# Designing a minibinder against a Morganellaceae restriction endonuclease

The target is a restriction endonuclease from Morganellaceae, and the sequence shown may be only one domain of it. The binder is a 64-residue minibinder. The structures and the outcomes described here were all computed; nothing was measured in a laboratory.

Target sequence: MKLNPNKNISSEAVTLTKAINMLLSESYEHKLKFLADKKISCEDWLKSELLFLMTEMKLSIWDRPRISKKPCRFADIGFTAADESLCDNYNFIEIKIWQYGTQNKHAKSTALDIKKLRDCDYKREHFLLIFTMLESAKSHEDIAAKWQEYRKKIENILEDEKYTGEIIIDNPLCFGGPFGVMLFSIKP

Starting binder, the first baseline: MLEAILEDPEAIRVLRRFVEEALRTGDYSTYRRKFREYVKRNFGPEGVEDEVLLISYVYSELRS

Predicted starting complex, target first:
Amino acid sequence: MKLNPNKNISSEAVTLTKAINMLLSESYEHKLKFLADKKISCEDWLKSELLFLMTEMKLSIWDRPRISKKPCRFADIGFTAADESLCDNYNFIEIKIWQYGTQNKHAKSTALDIKKLRDCDYKREHFLLIFTMLESAKSHEDIAAKWQEYRKKIENILEDEKYTGEIIIDNPLCFGGPFGVMLFSIKP
Amino acid sequence: MLEAILEDPEAIRVLRRFVEEALRTGDYSTYRRKFREYVKRNFGPEGVEDEVLLISYVYSELRS
Repeated sequence: MKLNPNKNISSEAVTLTKAINMLLSESYEHKLKFLADKKISCEDWLKSELLFLMTEMKLSIWDRPRISKKPCRFADIGFTAADESLCDNYNFIEIKIWQYGTQNKHAKSTALDIKKLRDCDYKREHFLLIFTMLESAKSHEDIAAKWQEYRKKIENILEDEKYTGEIIIDNPLCFGGPFGVMLFSIKP
Repeated sequence: MLEAILEDPEAIRVLRRFVEEALRTGDYSTYRRKFREYVKRNFGPEGVEDEVLLISYVYSELRS
């Protein structure tokens, strides 16, 4: 799957990328490096910070939205730029952290998240946000190899799930450490 | 704003070089700062809001 910059990215996707860009700003760099270096479980922190940033962007947010009734399933985040009182048109986000050394476990949970978003009760574009922590990378060659390994595993999952959406962010630049970002659009 | 940057071949050439140098040297902080400063200087502070998409575009070209 290749990034296609000439394809029109939805306004919702652009909005999400701006929130992610704020999270990856210089002011967060030291903290993100600390979390990656100490291998601290930061999924909840990333969710909370992203929710806050979306509120600062004047988006409506929905914490841990129920996205399926049967079976009952939840996403991490819902957001919309529409008037919350008048609109049932939230886009949902699943956040995952991939660490080197446990990629197979992360791959299984990511596959479940892709299926959850694709099959949910809301037939709209949804998003899978993956942060990768390239543990113990000491050189750019080692970082590049580990990034390619993660990307290939995710591409295999997408192919196995017959995924037809788009990759929106493929950013291997480690901001303050071995930390990269992928964002995928998941369409019904 | 994103489209204006993507349609500027000089801008893309400069930004590509910053990503290339970051990957070659492993000094991501320096070259990301240079990337950001170039965008801000040439396209204004609103251009920096598109940084993650710009980096992804440039990296995709380098991979191909």

## Helix 3 beside E26, E29 and L173

Round 1 combined L6F + R36M + Y57H, and the trio was expected to weaken binding. On helix 3 of the binder, R36 had formed a salt bridge with the target's E26, and M36 made no lasting contact. On helix 1, F6 gained only a light touch on the target's P5, while position 57 on helix 4 grazed L3 and P5 before and after. Losing a charge pair is a likely reason, since methionine cannot replace one. The baseline stayed as it was.

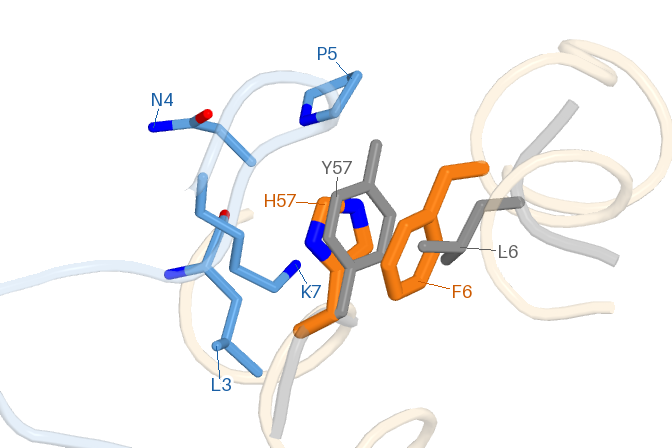
Close-up of L6F and Y57H near target residues L3, N4, P5 and K7, with the old side chains in gray, the new ones in orange and the target in blue. Dashes in these pictures mark polar contacts in a single prediction; the discussion ignores those that don't recur across predictions.

Round 2 tried A4E + R32Y + G47A. The predicted affinity of this variant, set against the baseline, came out even. Positions 4 and 47 had no steady contact with the target in either version. On helix 3, R32 had hydrogen-bonded to the backbone of the target's L24 and packed against F175. Y32 bonded to the backbone of L173 instead and packed against L173 and C174. One polar contact and one packing surface were probably traded for similar ones. The baseline did not change.

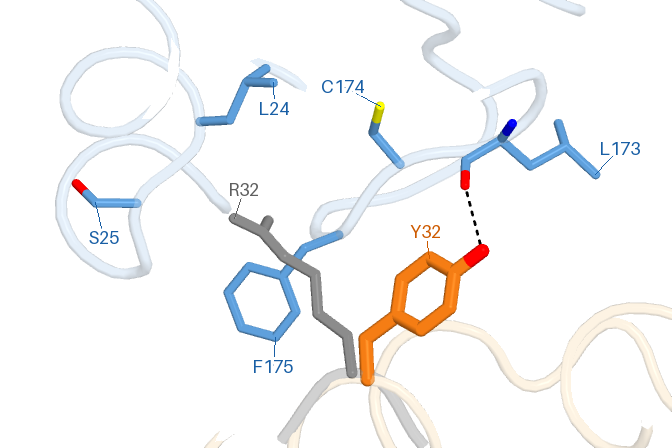
Close-up of R32Y beside target residues L24, S25, L173, C174 and F175.

Round 3 brought in E7D + S29R + L62V, a set predicted to improve binding. Neither D7 on helix 1 nor V62 on helix 4 made a steady contact, and nor had the residues they replaced. The visible change was on helix 3, where S29 had hydrogen-bonded to the target's E29. R29 packed against that same glutamate and formed a salt bridge with it. A positive side chain suits an acidic one, which may explain the predicted gain, though the three edits were not tested apart. All three were carried forward into the new baseline.

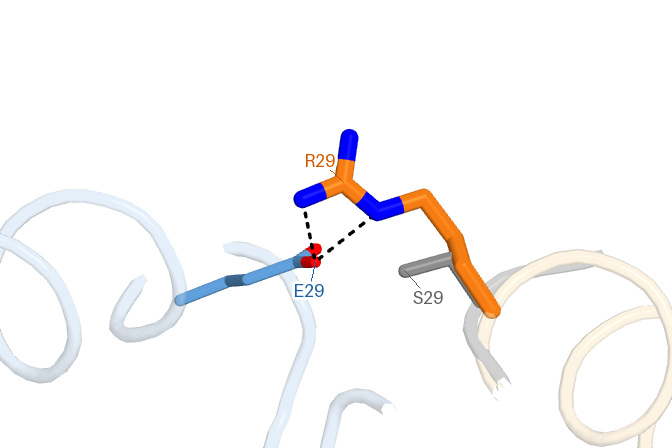
Close-up of S29R facing target residue E29.

## The end of helix 4 and the L173 to F175 loop

Round 4 made three edits, A22D + R33N + R63Q. This variant, compared with the baseline, was predicted to reduce affinity for the target. Near the end of helix 4, R63 had formed a salt bridge with the target's D170, despite sitting close to the like-charged R151. Q63 only brushed Q148. On helix 2, position 22 moved from a light touch on L173 to packing against C174, and on helix 3, position 33 stayed at the edge of E26. The lost charge pair with D170 is a plausible cause. The baseline was kept.

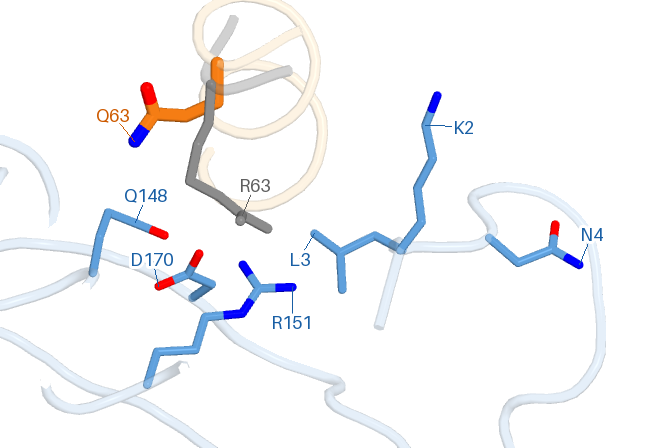
Close-up of R63Q among target residues K2, L3, N4, Q148, R151 and D170.

Round 5 joined L2Y + Y28N + R32V, and the combination was expected to improve binding. On helix 1, L2 had touched nothing steadily, whereas Y2 hydrogen-bonded to the target's N6 and packed against it. On helix 3, N28 kept the contact with L173 but gave up the one Y28 had made with I143. V32 lost the hydrogen bond that R32 had made to the backbone of L24, and it packed against L173 and F175. The unchanged R33 also gained a salt bridge with E26. A greasy side chain beside leucine and phenylalanine probably helped, but Y2 and R33 may have contributed as much. All three edits joined the baseline.

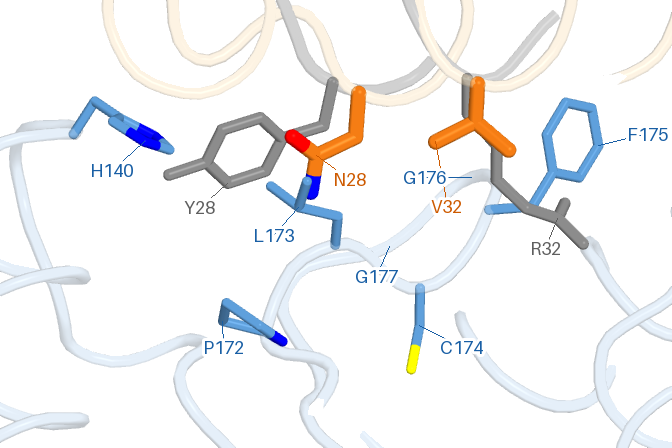
Close-up of Y28N and R32V near target residues H140, P172, L173, C174, F175, G176 and G177.

Round 6 put in L23F + L53F + R63Q. Its predicted affinity, set against the baseline, came out behind. On helix 2, L23 had packed against the target's H140 and L173; F23 packed against P172 and L173, with a hydrogen bond from its backbone to H140. On helix 4, F53 touched the same I9, T17 and I168 as L53 had. R63 again gave up its salt bridge with D170, leaving Q63 with a faint contact to Q148. That loss is the clearest suspect, although the larger rings could also have cost something. The baseline stood.

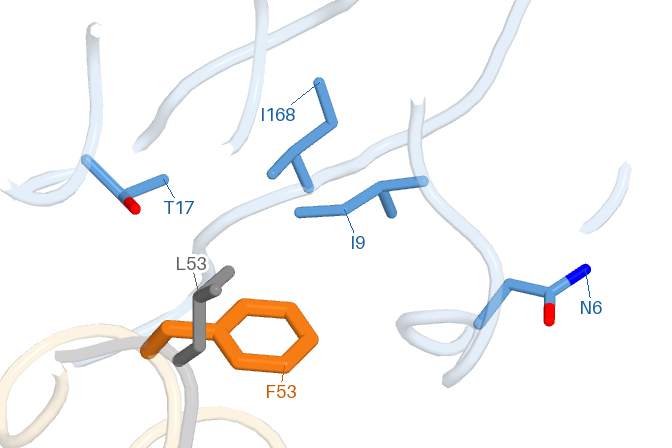
Close-up of L53F against target residues N6, I9, T17 and I168.

## Helix 4 beside K7, K18 and N21

Round 7 paired D50Y + S64A, and the computed outcome was that the pair probably improves binding. S64, at the very end of the chain, had no steady contact, and A64 had none either. In the baseline, D50 on helix 4 had only grazed the target's K18. Y50 hydrogen-bonded to that lysine and packed along it. Elsewhere, V52 gained packing against N171, and I55 against L173. Tyrosine offers both a polar group and a broad ring, which may suit a long lysine side chain better than a short acid does. Both edits entered the baseline.

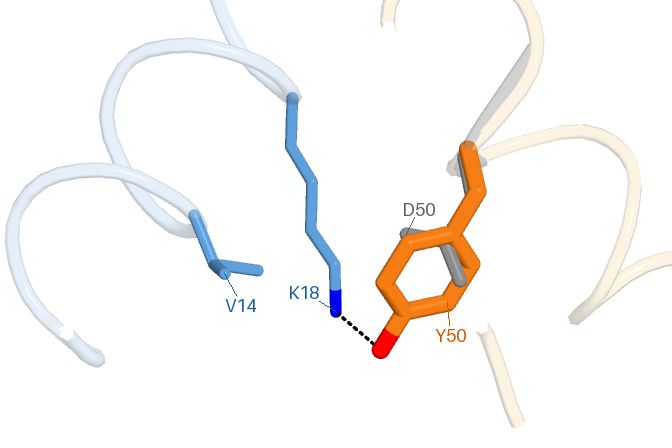
Close-up of D50Y beside target residues V14 and K18.

Round 8 tested E21K + Y50D. This variant, compared with the baseline, was predicted to reduce affinity for the target. Position 21 on helix 2 touched nothing steadily in either form. At position 50, the tyrosine's hydrogen bond and packing gave way to a salt bridge between D50 and the target's K18. V52 also lost its packing against N171, and I55 its packing against L173. The new charge pair probably did not make up for the lost ring and those contacts. The baseline was unchanged.

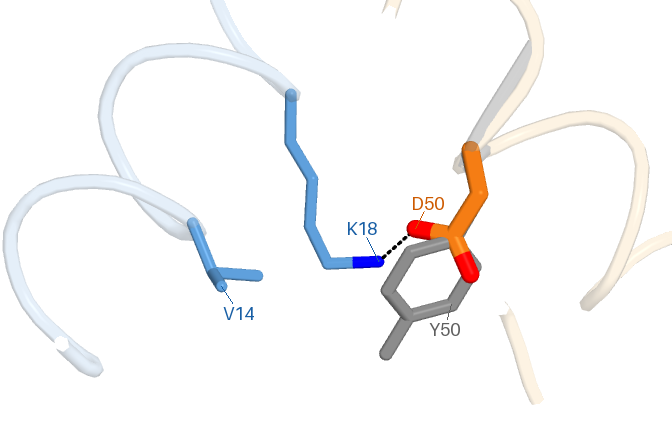
Close-up of Y50D beside target residues V14 and K18.

Round 9 covered K34A + Y57H, which was expected to leave binding as is. K34 on helix 3 had no steady contact, and its replacement had none. On helix 4, Y57 had packed against the target's K7, while H57 only skimmed P5 and K7. The tyrosine's packing there was probably worth little, or its loss was offset in a way the contacts do not show. The baseline stayed.

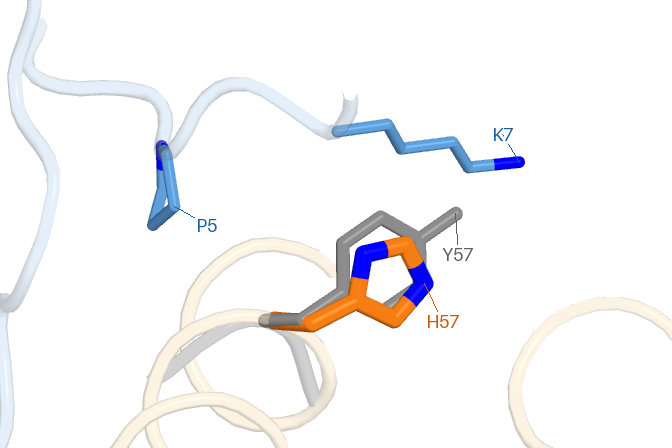
Close-up of Y57H near target residues P5 and K7.

Round 10 combined N42K + Y50D + Y57H, and its predicted affinity, set against the baseline, came out behind. K42 on helix 3 touched the target no more than N42 had. D50 merely grazed K18, without the hydrogen bond or packing of Y50, and H57 kept a light touch on P5. Packing also disappeared between Y2 and I9, E49 and K18, and V52 and N171. Since Y57H had come out level alongside K34A, the weaker hold on K18 is the likelier cause. The baseline remained in place.

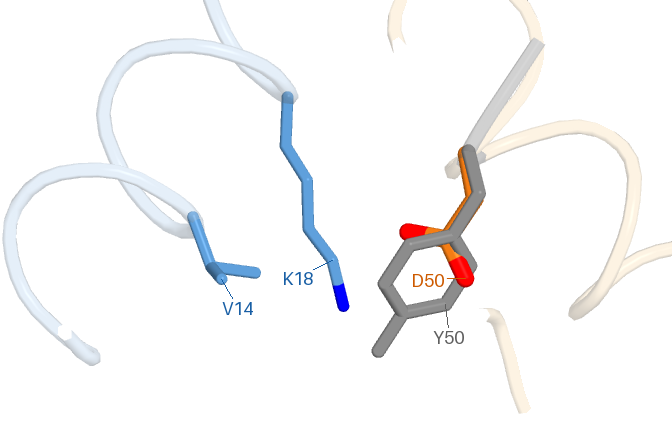
Close-up of Y50D beside target residues V14 and K18.

Round 11 grouped Y50D + E51L + L54I, and the group was predicted to impair binding by a wide margin. D50 formed a salt bridge with the target's K18 in place of the tyrosine's contacts. Position 51 grazed N21 before and after, and position 54 had no steady contact either way. Away from the edits, V19, A22 and L23 on helix 2 all lost their packing against L173. Those losses fit a large drop, but the contacts do not show which edit brought them about. The baseline was retained.

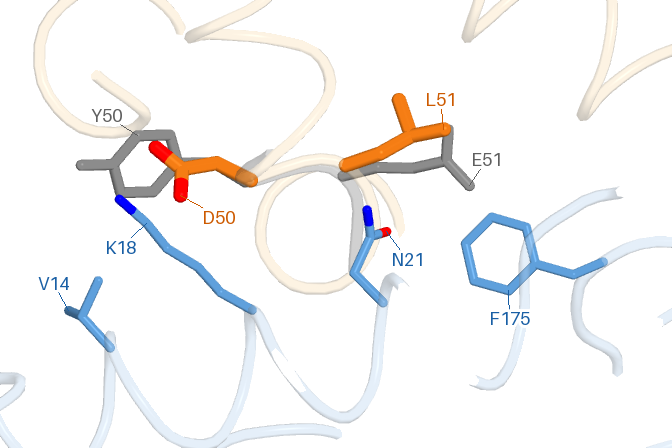
Close-up of Y50D and E51L near target residues V14, K18, N21 and F175.

## Helices 2 and 4 around L173 and D170

Round 12 applied L23I + E51D + R63H. This variant, compared with the baseline, was predicted to reduce affinity for the target sharply. On helix 2, L23 had packed against the target's L173, while I23 only grazed H140. On helix 4, H63 made no steady contact where R63 had held D170 in a salt bridge, and position 51 still just touched N21. Losing a greasy contact and a charge pair together probably accounts for much of the drop, in shares that cannot be separated. The baseline held.

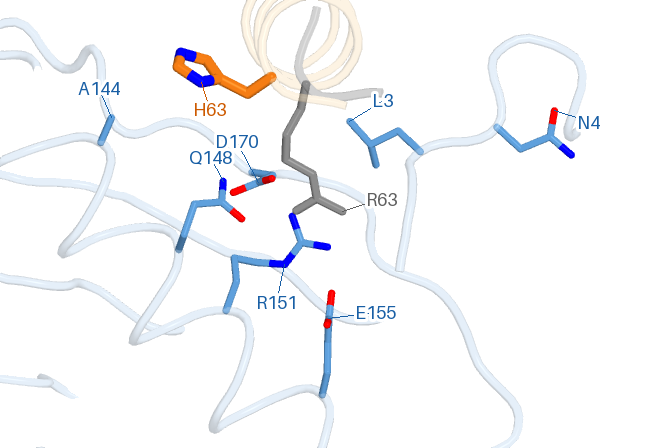
Close-up of R63H among target residues L3, N4, A144, Q148, R151, E155 and D170.

Round 13 introduced R36L + Y57V + Y59F, and the set was expected to weaken binding. L36 could not keep the salt bridge that R36 had made with the target's E26, though R29 picked one up. On helix 4, F59 still packed against W147, D170 and P172 but lost the tyrosine's hydrogen bond to Q148. V57 merely skimmed P5 and K7, where Y57 had packed against K7. Swapping polar and charged groups for greasy ones probably cost specific contacts. The baseline stayed put.

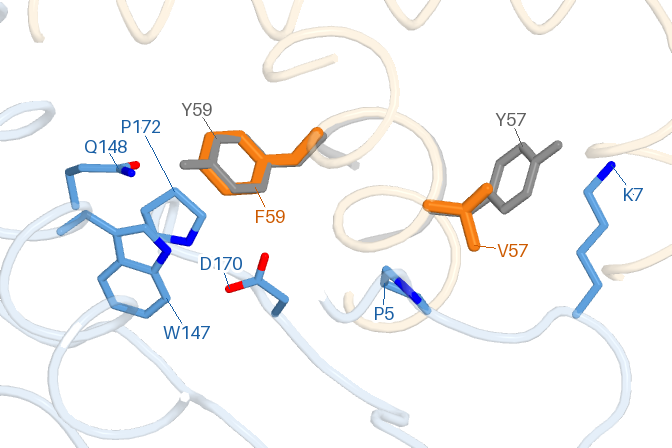
Close-up of Y57V and Y59F near target residues P5, K7, W147, Q148, D170 and P172.

## Helix 4 from K18 to N171

Round 14 tried Y50F + I55A, and its predicted affinity, set against the baseline, came out behind. F50 still packed against the target's K18 but had no hydroxyl, and the hydrogen bond was gone. I55 had packed against N171 and L173; the smaller A55 only brushed N171. Either loss could explain the result, and the round does not separate them. The baseline was kept.

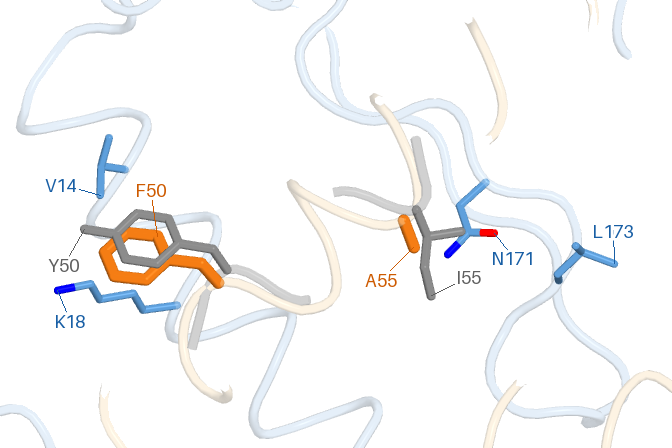
Close-up of Y50F and I55A near target residues V14, K18, N171 and L173.

Round 15 paired L6F + V52I, which was predicted to impair binding. On helix 1, L6 had packed against the target's K7, and F6 made no steady contact. On helix 4, I52 kept its neighbors T17, N21 and I169, along with its backbone hydrogen bond to N21, but no longer packed against N171. Extra bulk may have fitted poorly at one or both positions. The baseline did not move.

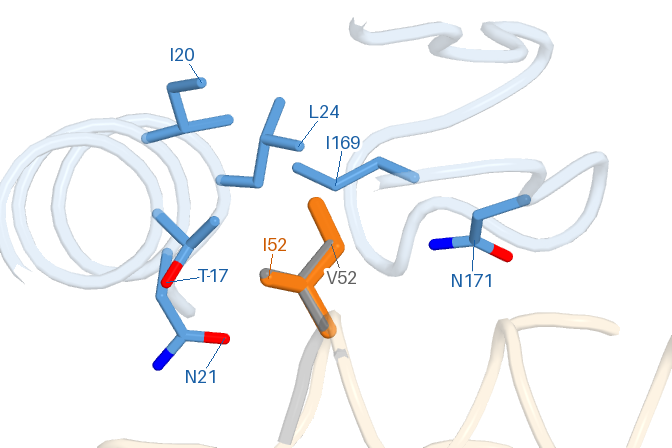
Close-up of V52I among target residues T17, I20, N21, L24, I169 and N171.

The best design overall was therefore the baseline set in round 7, which carries E7D, S29R, L62V, L2Y, Y28N, R32V, D50Y and S64A. It was predicted to bind far better than the starting design.

Final binder: MYEAILDDPEAIRVLRRFVEEALRTGDNRTYVRKFREYVKRNFGPEGVEYEVLLISYVYSEVRA

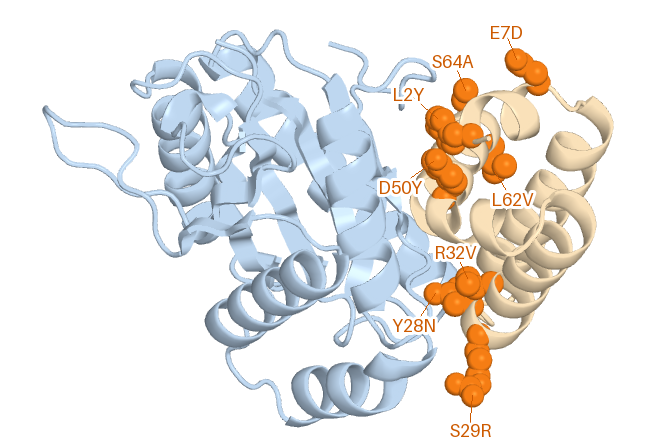
The whole final complex, with the target in pale blue, the binder in pale orange and the side chains that differ from the start as orange spheres.

## What this target wants from a binder

The predictions favor arginines on helix 3 facing the target's acidic E26 and E29. In the final design, R29 pairs with E29, and R33 and R36 with E26. Both rounds that removed R36 came out worse, though always with other edits alongside. At the end of helix 4, R63 plays the same part for D170. All three rounds that replaced it lost ground, again in company, so keeping an arginine there looks wise even with R151 nearby.

K18 appears best met by a tyrosine at position 50, with E49 adding a salt bridge. Aspartate at 50 fell behind each time it returned, always beside other edits, even when it formed a salt bridge of its own. Phenylalanine also fell short, but I55 was trimmed in the same round.

The L173 to F175 loop favors greasy side chains of moderate size, with V32 and L23 as the examples. Position 32 has some latitude, since tyrosine matched arginine there early on. V52 and L53 fill the surface around T17, N21 and I168, and the larger side chains tried at each appeared only in losing rounds, so enlarging them is a doubtful bet. Position 57 looks more forgiving: histidine came out level in the round where the other edit touched nothing.

What to avoid, on these predictions, is giving up a charge pair with E26 or D170, or trading the tyrosine beside K18 for an acid. Because every round mixed edits, these are leanings to test one change at a time.